A leucine on an acidic helix was the landmark of this site on the bacterial molybdopterin synthase sulfur carrier subunit. Beside the helix lay a strand leading into a proline-bearing loop. The binder was a nanobody, numbered here sequentially along its chain. All structures were modeled, so every effect on binding is a prediction and none a measurement.

Target sequence: MWVKVKFFASLRELMNRADARVELPEGGSVEDVWLAASDGREKPANVLAAVNMEYVDFSAPVRDGDEVAFFPPVTGG

Starting nanobody: QVQLVESGGGLVQPGGSLRLSCAASGFTSRILLRGWYRQAPGKQRELVARFTIYGSTYYADSVKGRFTISGDNAKNTVYLQMNSLKPEDTAVYYCNALASAEDDEDLSKNYWGQGTQVTVSS

Backbone model:
Amino acid sequence: MWVKVKFFASLRELMNRADARVELPEGGSVEDVWLAASDGREKPANVLAAVNMEYVDFSAPVRDGDEVAFFPPVTGG
Amino acid sequence: QVQLVESGGGLVQPGGSLRLSCAASGFTSRILLRGWYRQAPGKQRELVARFTIYGSTYYADSVKGRFTISGDNAKNTVYLQMNSLKPEDTAVYYCNALASAEDDEDLSKNYWGQGTQVTVSS
């Protein structure tokens, strides 16, 4: 399956990109997408994820053609 | 030069157990995910269980409580302990590894083993 990935705010600088497209075997989760898109980087604490603009846990399933977005932790509210 | 070698398949009776092994070799980049997929005749390949580089696991609902995935990153080996086997578990089981790509916009690459047959029949 193919998944579109977006990185927002400071994650864009950490990953040195705003977006990516990753190929995963079927049945993958948001955690799997993070690993594929970040080149195996350990997830920073409190990173948020959304699938098709809906916030989800990293255990949430991802399907072919989904868009997964990652957001840094919010410190100012 | 990348190889995934499965072992441990065979014929067992319902209620029996098998342990599958998958040894990985020849990788020059990090392995991010390792997992087991299965394909029964006339059906689509399905994810059974997977293990991340950080030790997180996932199981399909059909195998939860019966199958256990584990790994030894130092030996580049992933195991699937299959207990309480049912005829519905009969399939070819494939080892999968997702490795990071070295360059460009395609970040990761999938590798597959040859498959090992598991048959659960009385």

At the outset, the nanobody's CDR1 and CDR2 loops covered the target's helix around Leu35, while its framework and CDR3 met the target's Pro25. Each step was compared with the parent, the best design up to that point.

The first step modeled Leu33Arg in CDR1 with Thr52Asp and Tyr54Phe in CDR2, and it appeared to impair binding severely. Arg33 formed a salt bridge with the target's Asp32, but Asp52 barely reached the target's Leu35, and Phe54 lost both that leucine and the tyrosine's hydrogen bonds to the target backbone. Uncovering the leucine and adding a carboxylate near an acidic helix may both have contributed.

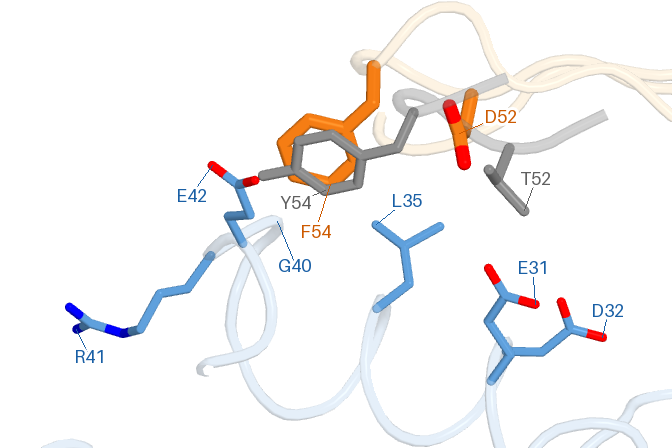
Tyr54Phe and Thr52Asp near the target's Glu31, Asp32, Leu35 and Gly40, with old side chains gray, new ones orange and target residues blue. The close-ups each come from a single predicted structure, whose polar contacts are dashed; the text counts only contacts that most of the models share.

The Asn110Gln variant, in CDR3, showed essentially unchanged predicted binding. The longer amide kept the contact with the target's Pro25 and added packing on Leu24 and a hydrogen bond to its backbone, without evident benefit. The parent was retained.

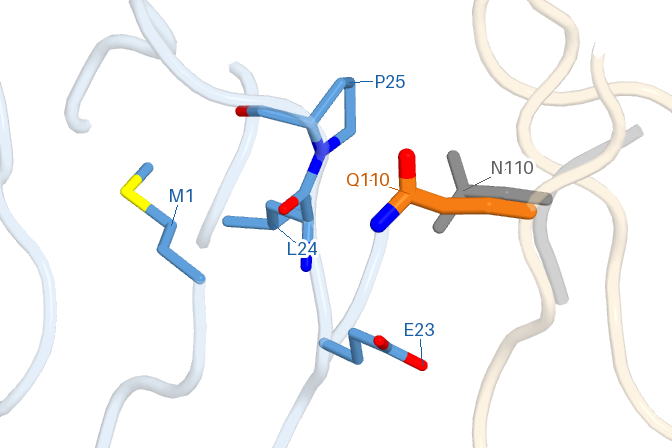
Asn110Gln beside the target's Glu23, Leu24 and Pro25.

The Leu98Pro substitution in CDR3 sharply reduced predicted affinity. Leucine had rested against the target's Leu24, and the variant could not be placed reliably. Proline probably removed useful hydrophobic contact and may also have distorted the loop's base.

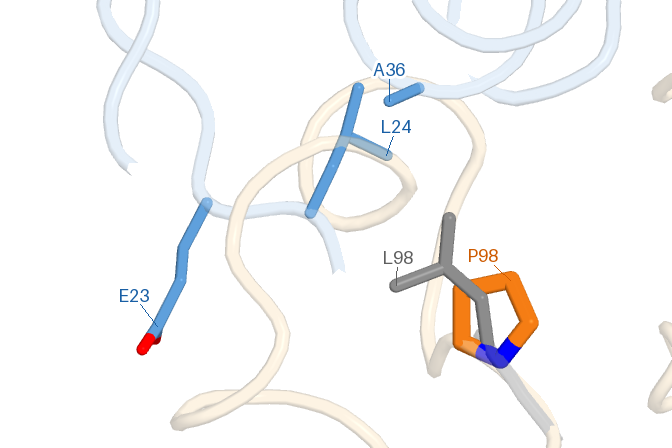
Leu98Pro, overlaid on the parent's pose, near the target's Glu23, Leu24 and Ala36.

Modeled together, Arg30Thr in CDR1 and Glu105Asp and Asn110Phe in CDR3 appeared to impair binding. Thr30 lost the arginine's hydrogen bond to the backbone of the target's Asp39. Asp105 only grazed the target's Arg17, while Phe110 lay against its Leu24 and Pro25. The nanobody's Arg50 also lost its salt bridge to the target's Glu31, so weaker polar anchoring was plausible.

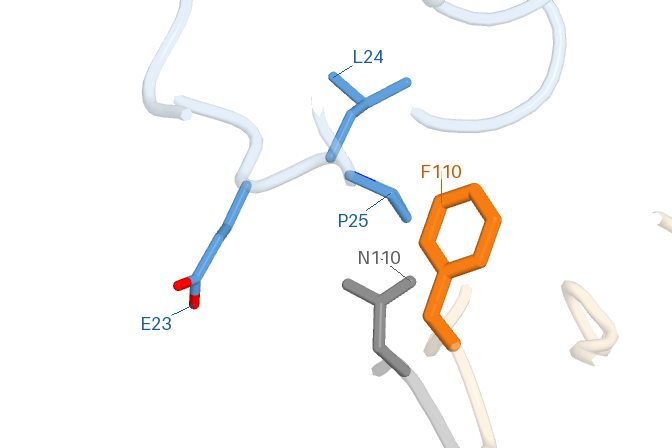
Asn110Phe beside the target's Glu23, Leu24 and Pro25.

The variant with Arg30Tyr in CDR1 and Asn96Ala and Leu107Phe in CDR3 showed greatly reduced predicted binding. No dependable pose emerged. In the parent, Arg30 had bonded to the target's Asp39 backbone, Asn96 had brushed its Pro25, and Leu107 had packed against its Arg17 and Ala37. Blame could not be apportioned.

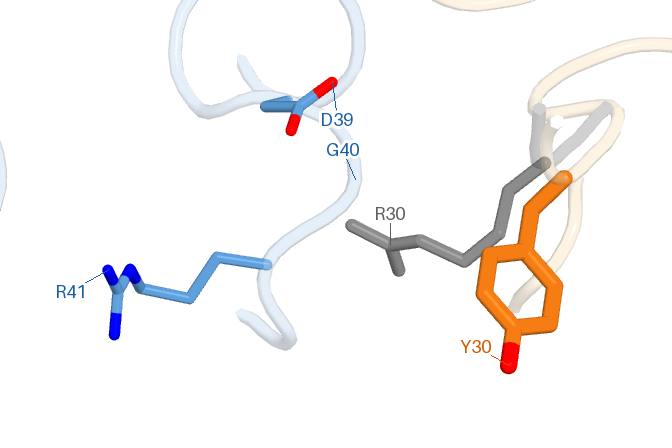
Arg30Tyr, overlaid on the parent's pose, near the target's Asp39, Gly40 and Arg41.

Combining Arg50Ser in CDR2 with Leu98Pro and Asp106Glu in CDR3 lowered predicted affinity steeply, leaving the pose uncertain. Arg50 had formed salt bridges with the target's Glu31 and Asp32, whereas Asp106 had hardly touched the target. Since Leu98Pro was damaging alone, this said little about its companions.

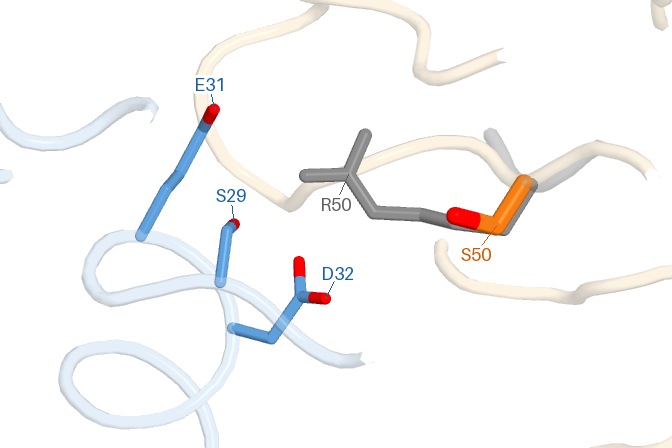
Arg50Ser, overlaid on the parent's pose, near the target's Ser29, Glu31 and Asp32.

Modeling Ser100Tyr in CDR3 suggested heavily impaired binding. Serine had donated a hydrogen bond to the target's Asp39, and tyrosine yielded no trustworthy pose. The ring may have been too large for the space by the helix end.

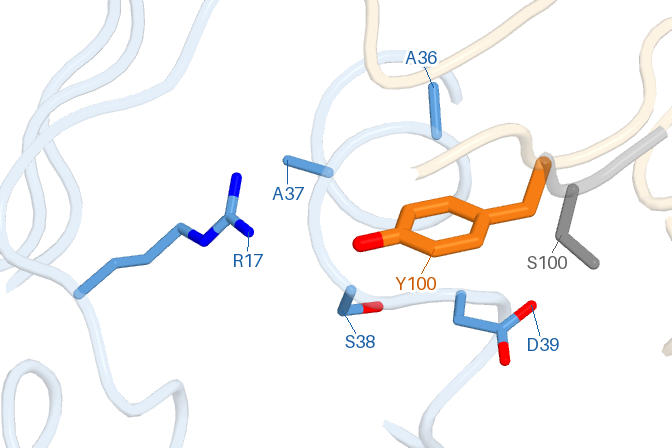
Ser100Tyr near the target's Ala36, Ala37, Ser38 and Asp39.

The Glu105Tyr variant, in CDR3, showed improved predicted binding. Glutamate had made no lasting contact, but tyrosine lay across the target's Asp19, Ala20 and Arg21 and formed a backbone-to-backbone hydrogen bond with Arg21. A flat ring apparently suited this strand and helped dock the loop. Salt bridges also appeared from the nanobody's Arg30 and Arg45 to the target's Asp39 and Glu26, respectively. This variant became the parent.

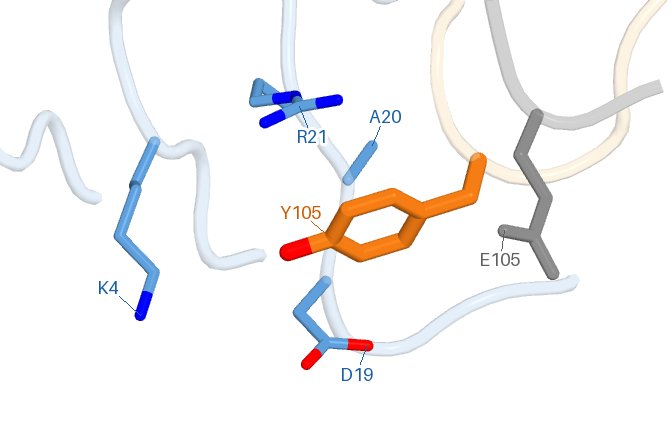
Glu105Tyr beside the target's Lys4, Asp19, Ala20 and Arg21.

The Tyr105Met substitution reduced predicted affinity. Methionine preserved the backbone bond to the target's Arg21 but packed only on Ala20, suggesting that the ring's broad coverage mattered.

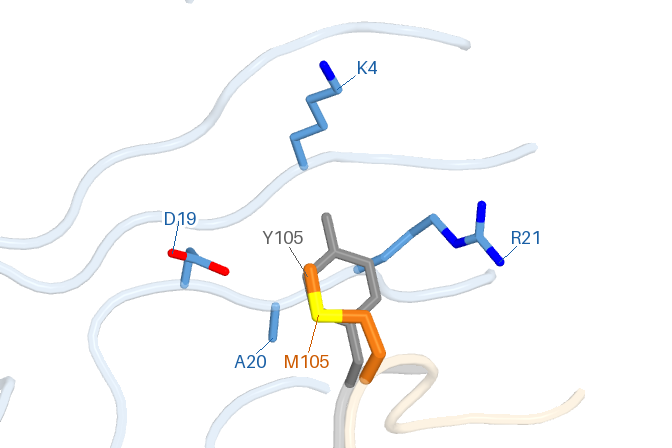
Tyr105Met beside the target's Lys4, Asp19, Ala20 and Arg21.

In the model, Leu32Phe in CDR1 appeared to impair binding severely. Leucine had leaned on the target's Asp39, and the variant found no convincing pose. The contacts did not explain why.

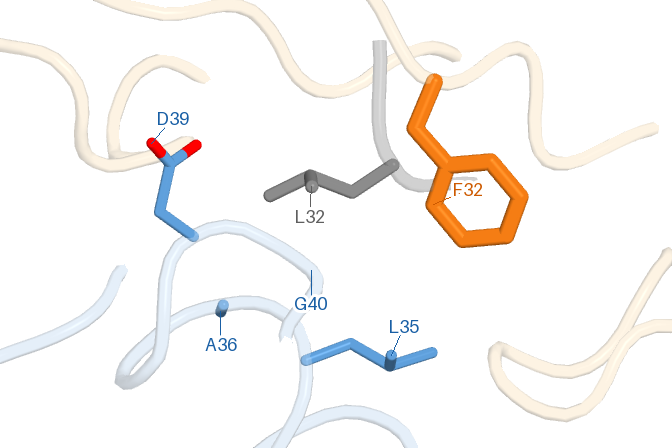
Leu32Phe, overlaid on the parent's pose, near the target's Leu35, Ala36 and Asp39.

The variant carrying Leu32Tyr and Leu33Met in CDR1 and Thr52Asn in CDR2 showed improved predicted binding. Tyr32 kept the contact with the target's Asp39, hydrogen-bonded to it, and spread onto Leu35 and Ala36. Met33 retained packing on the target's Asp32 and reached Pro25. Asn52 stayed against the target's Leu35 while adding hydrogen bonds to Glu31 and Asp32, as suits a neutral donor facing carboxylates. The gain belonged to the set, and all three were carried forward.

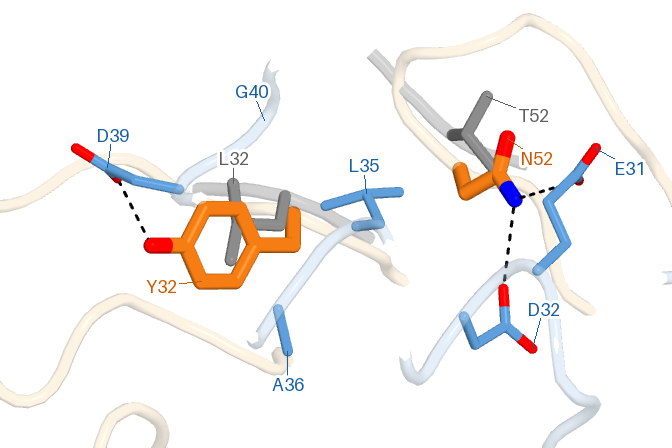
Leu32Tyr and Thr52Asn against the target's Glu31, Asp32, Leu35, Ala36 and Asp39.

Introducing Arg50Asn and Ile53Met in CDR2 with Ser100Ala in CDR3 enhanced predicted affinity. Asn50 gave up the arginine's bonds to the target's Asp32 and Gly27. Met53 packed on the target's Leu35 as isoleucine had, and Ala100, like serine in this parent, scarcely met its Asp39. These contacts did not account for the gain, although the nanobody's Arg30 recovered a salt bridge to Asp39 lost in the previous step, and its Asp106 settled against the target's Trp2. This became the parent.

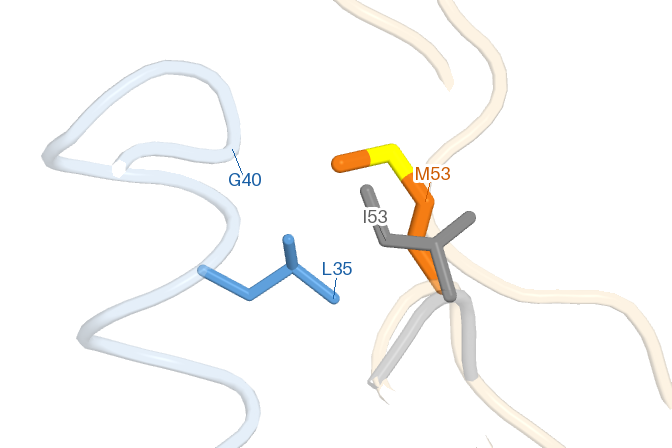
Ile53Met beside the target's Leu35 and Gly40.

Modeled as a group, Tyr32Leu in CDR1 and Tyr105Met and Ser108Gly in CDR3 appeared to weaken binding greatly. Leu32 retained only packing on the target's Asp39, Met105 came off the strand, and Gly108 lost the serine's hydrogen bond to the target's Glu23 backbone. The nanobody's Leu98 also left the target's Leu24 and Pro25, consistent with CDR3 loosening broadly.

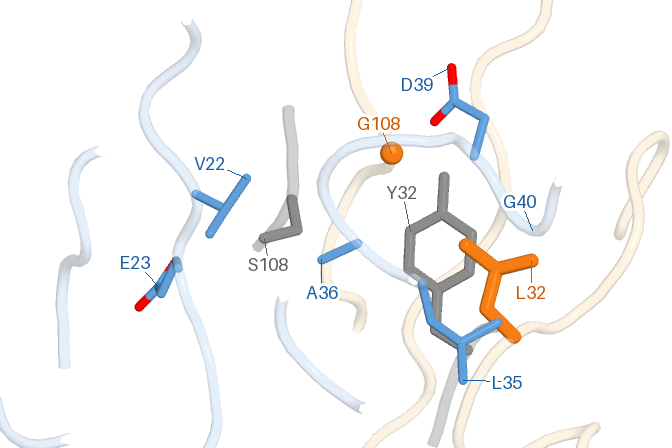
Tyr32Leu and Ser108Gly near the target's Glu23, Leu35, Ala36 and Asp39.

The Tyr32Phe variant showed about the same predicted binding and was not adopted. Phenylalanine covered the target's Leu35, Ala36 and Asp39 without the hydrogen bond, so the hydroxyl seemed dispensable. The same residue had fared badly in an earlier parent, implying that its fit depended on the surrounding substitutions.

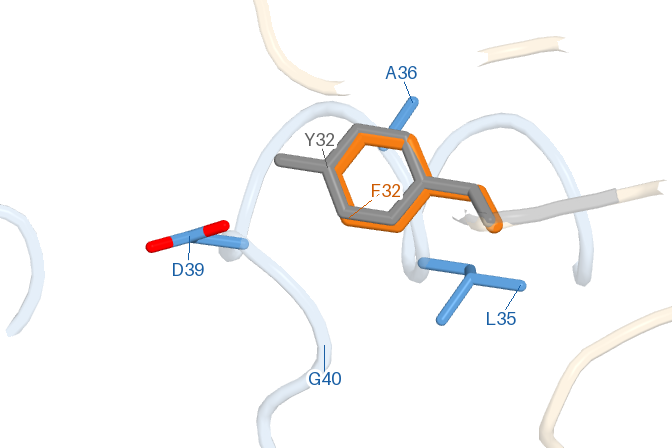
Tyr32Phe against the target's Leu35, Ala36 and Asp39.

The Tyr105Phe substitution was roughly neutral for predicted affinity, and tyrosine stayed. Phenylalanine reproduced the packing on the target's Asp19, Ala20 and Arg21 and the backbone bond, again pointing to the ring as the useful feature.

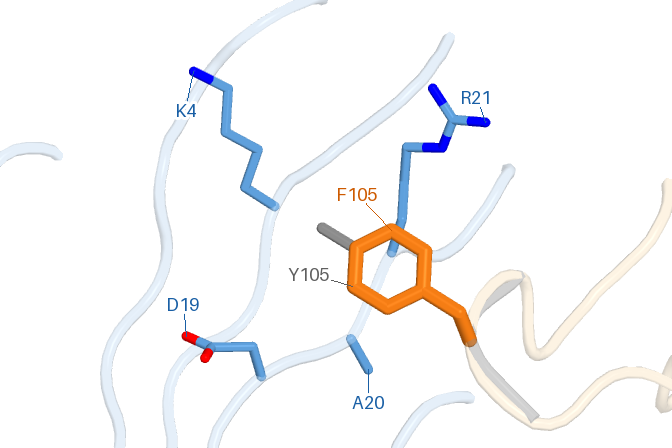
Tyr105Phe beside the target's Lys4, Asp19, Ala20 and Arg21.

The model of Asn52His and Ser56Lys in CDR2 with Leu98Ser in CDR3 indicated strongly impaired binding. His52 kept a hydrogen bond to the target's Asp32 but not to Glu31, where Lys56 replaced the serine's hydrogen bond with a salt bridge. Ser98 largely withdrew from the target's Leu24 and Pro25. That hydrophobic loss echoed Leu98Pro, though it was not isolated here.

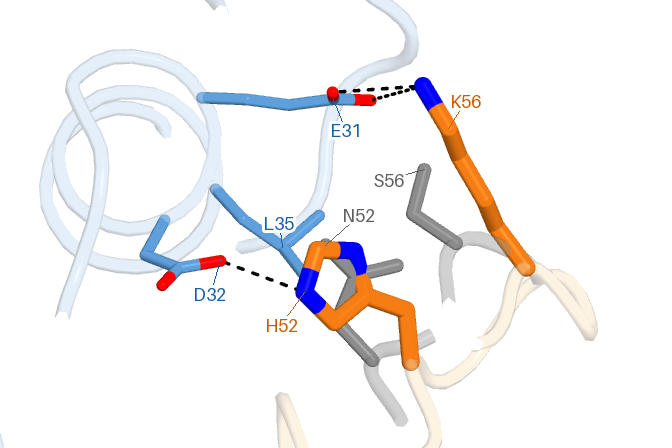
Asn52His and Ser56Lys facing the target's Glu31, Asp32 and Leu35.

The variant with Arg30Tyr and Tyr32Phe in CDR1 and Lys109Arg in CDR3 showed much weaker predicted binding and no reliable pose. Tyr32Phe had been tolerated alone, and Lys109 had only skimmed the target's Glu23. Suspicion therefore fell on removing Arg30, which held the target's Asp39 by both side chain and backbone.

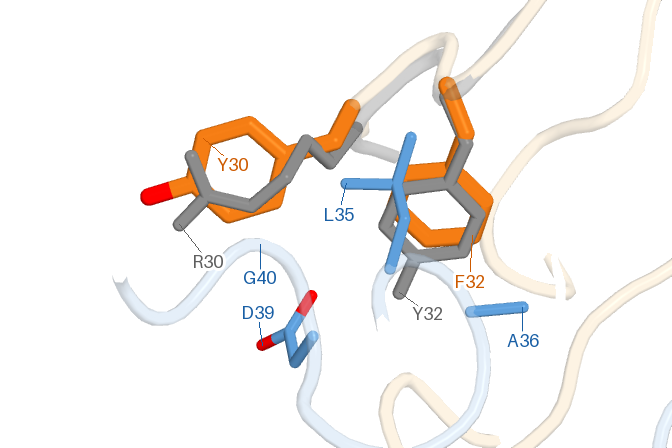
Tyr32Phe and Arg30Tyr, overlaid on the parent's pose, near the target's Leu35, Ala36, Asp39 and Gly40.

The best design carried Leu32Tyr, Leu33Met, Arg50Asn, Thr52Asn, Ile53Met, Ser100Ala and Glu105Tyr. It was predicted to bind far better than the starting nanobody, with a confidently modeled interface.

Final nanobody: QVQLVESGGGLVQPGGSLRLSCAASGFTSRIYMRGWYRQAPGKQRELVANFNMYGSTYYADSVKGRFTISGDNAKNTVYLQMNSLKPEDTAVYYCNALAAAEDDYDLSKNYWGQGTQVTVSS

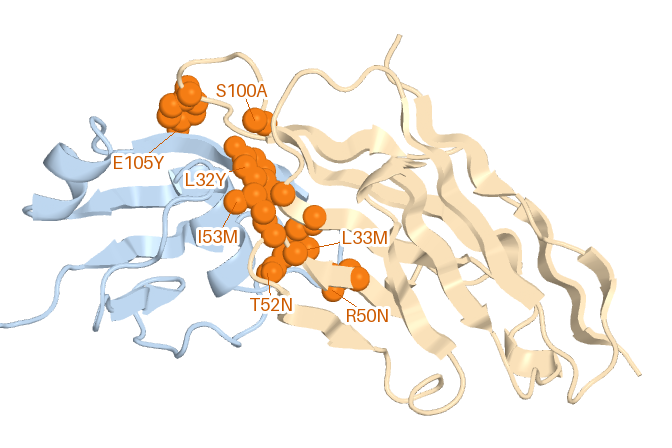
The final complex, with the target pale blue, the nanobody pale orange and side chains differing from the start as orange spheres.

Overall, the predictions favored a binder that gripped helix, strand and loop together. On the helix, they favored surrounding the target's Leu35 with the nanobody's Tyr32, Met53 and Tyr54, with phenylalanine also acceptable at 32 in the final setting. The neutral donors Asn52 and Ser56 served the target's Glu31 and Asp32, and Arg30 held its Asp39. The target's strand from Asp19 to Arg21 was best covered by an aromatic ring at binder position 105, supported by CDR3 backbone hydrogen bonds. Its Leu24 and Pro25 were met by the nanobody's Leu98, with framework Tyr37 and Trp112 also on the proline.

The predictions disfavored proline at binder position 98, a bulky ring at 100 and methionine at 105. Every variant lacking Arg30 also fared worse, though always alongside other substitutions. Salt bridges alone were a poor guide: new ones at 33 and 56 did not rescue variants that lost hydrophobic packing, and the one at 50 was given up in a design predicted to bind better.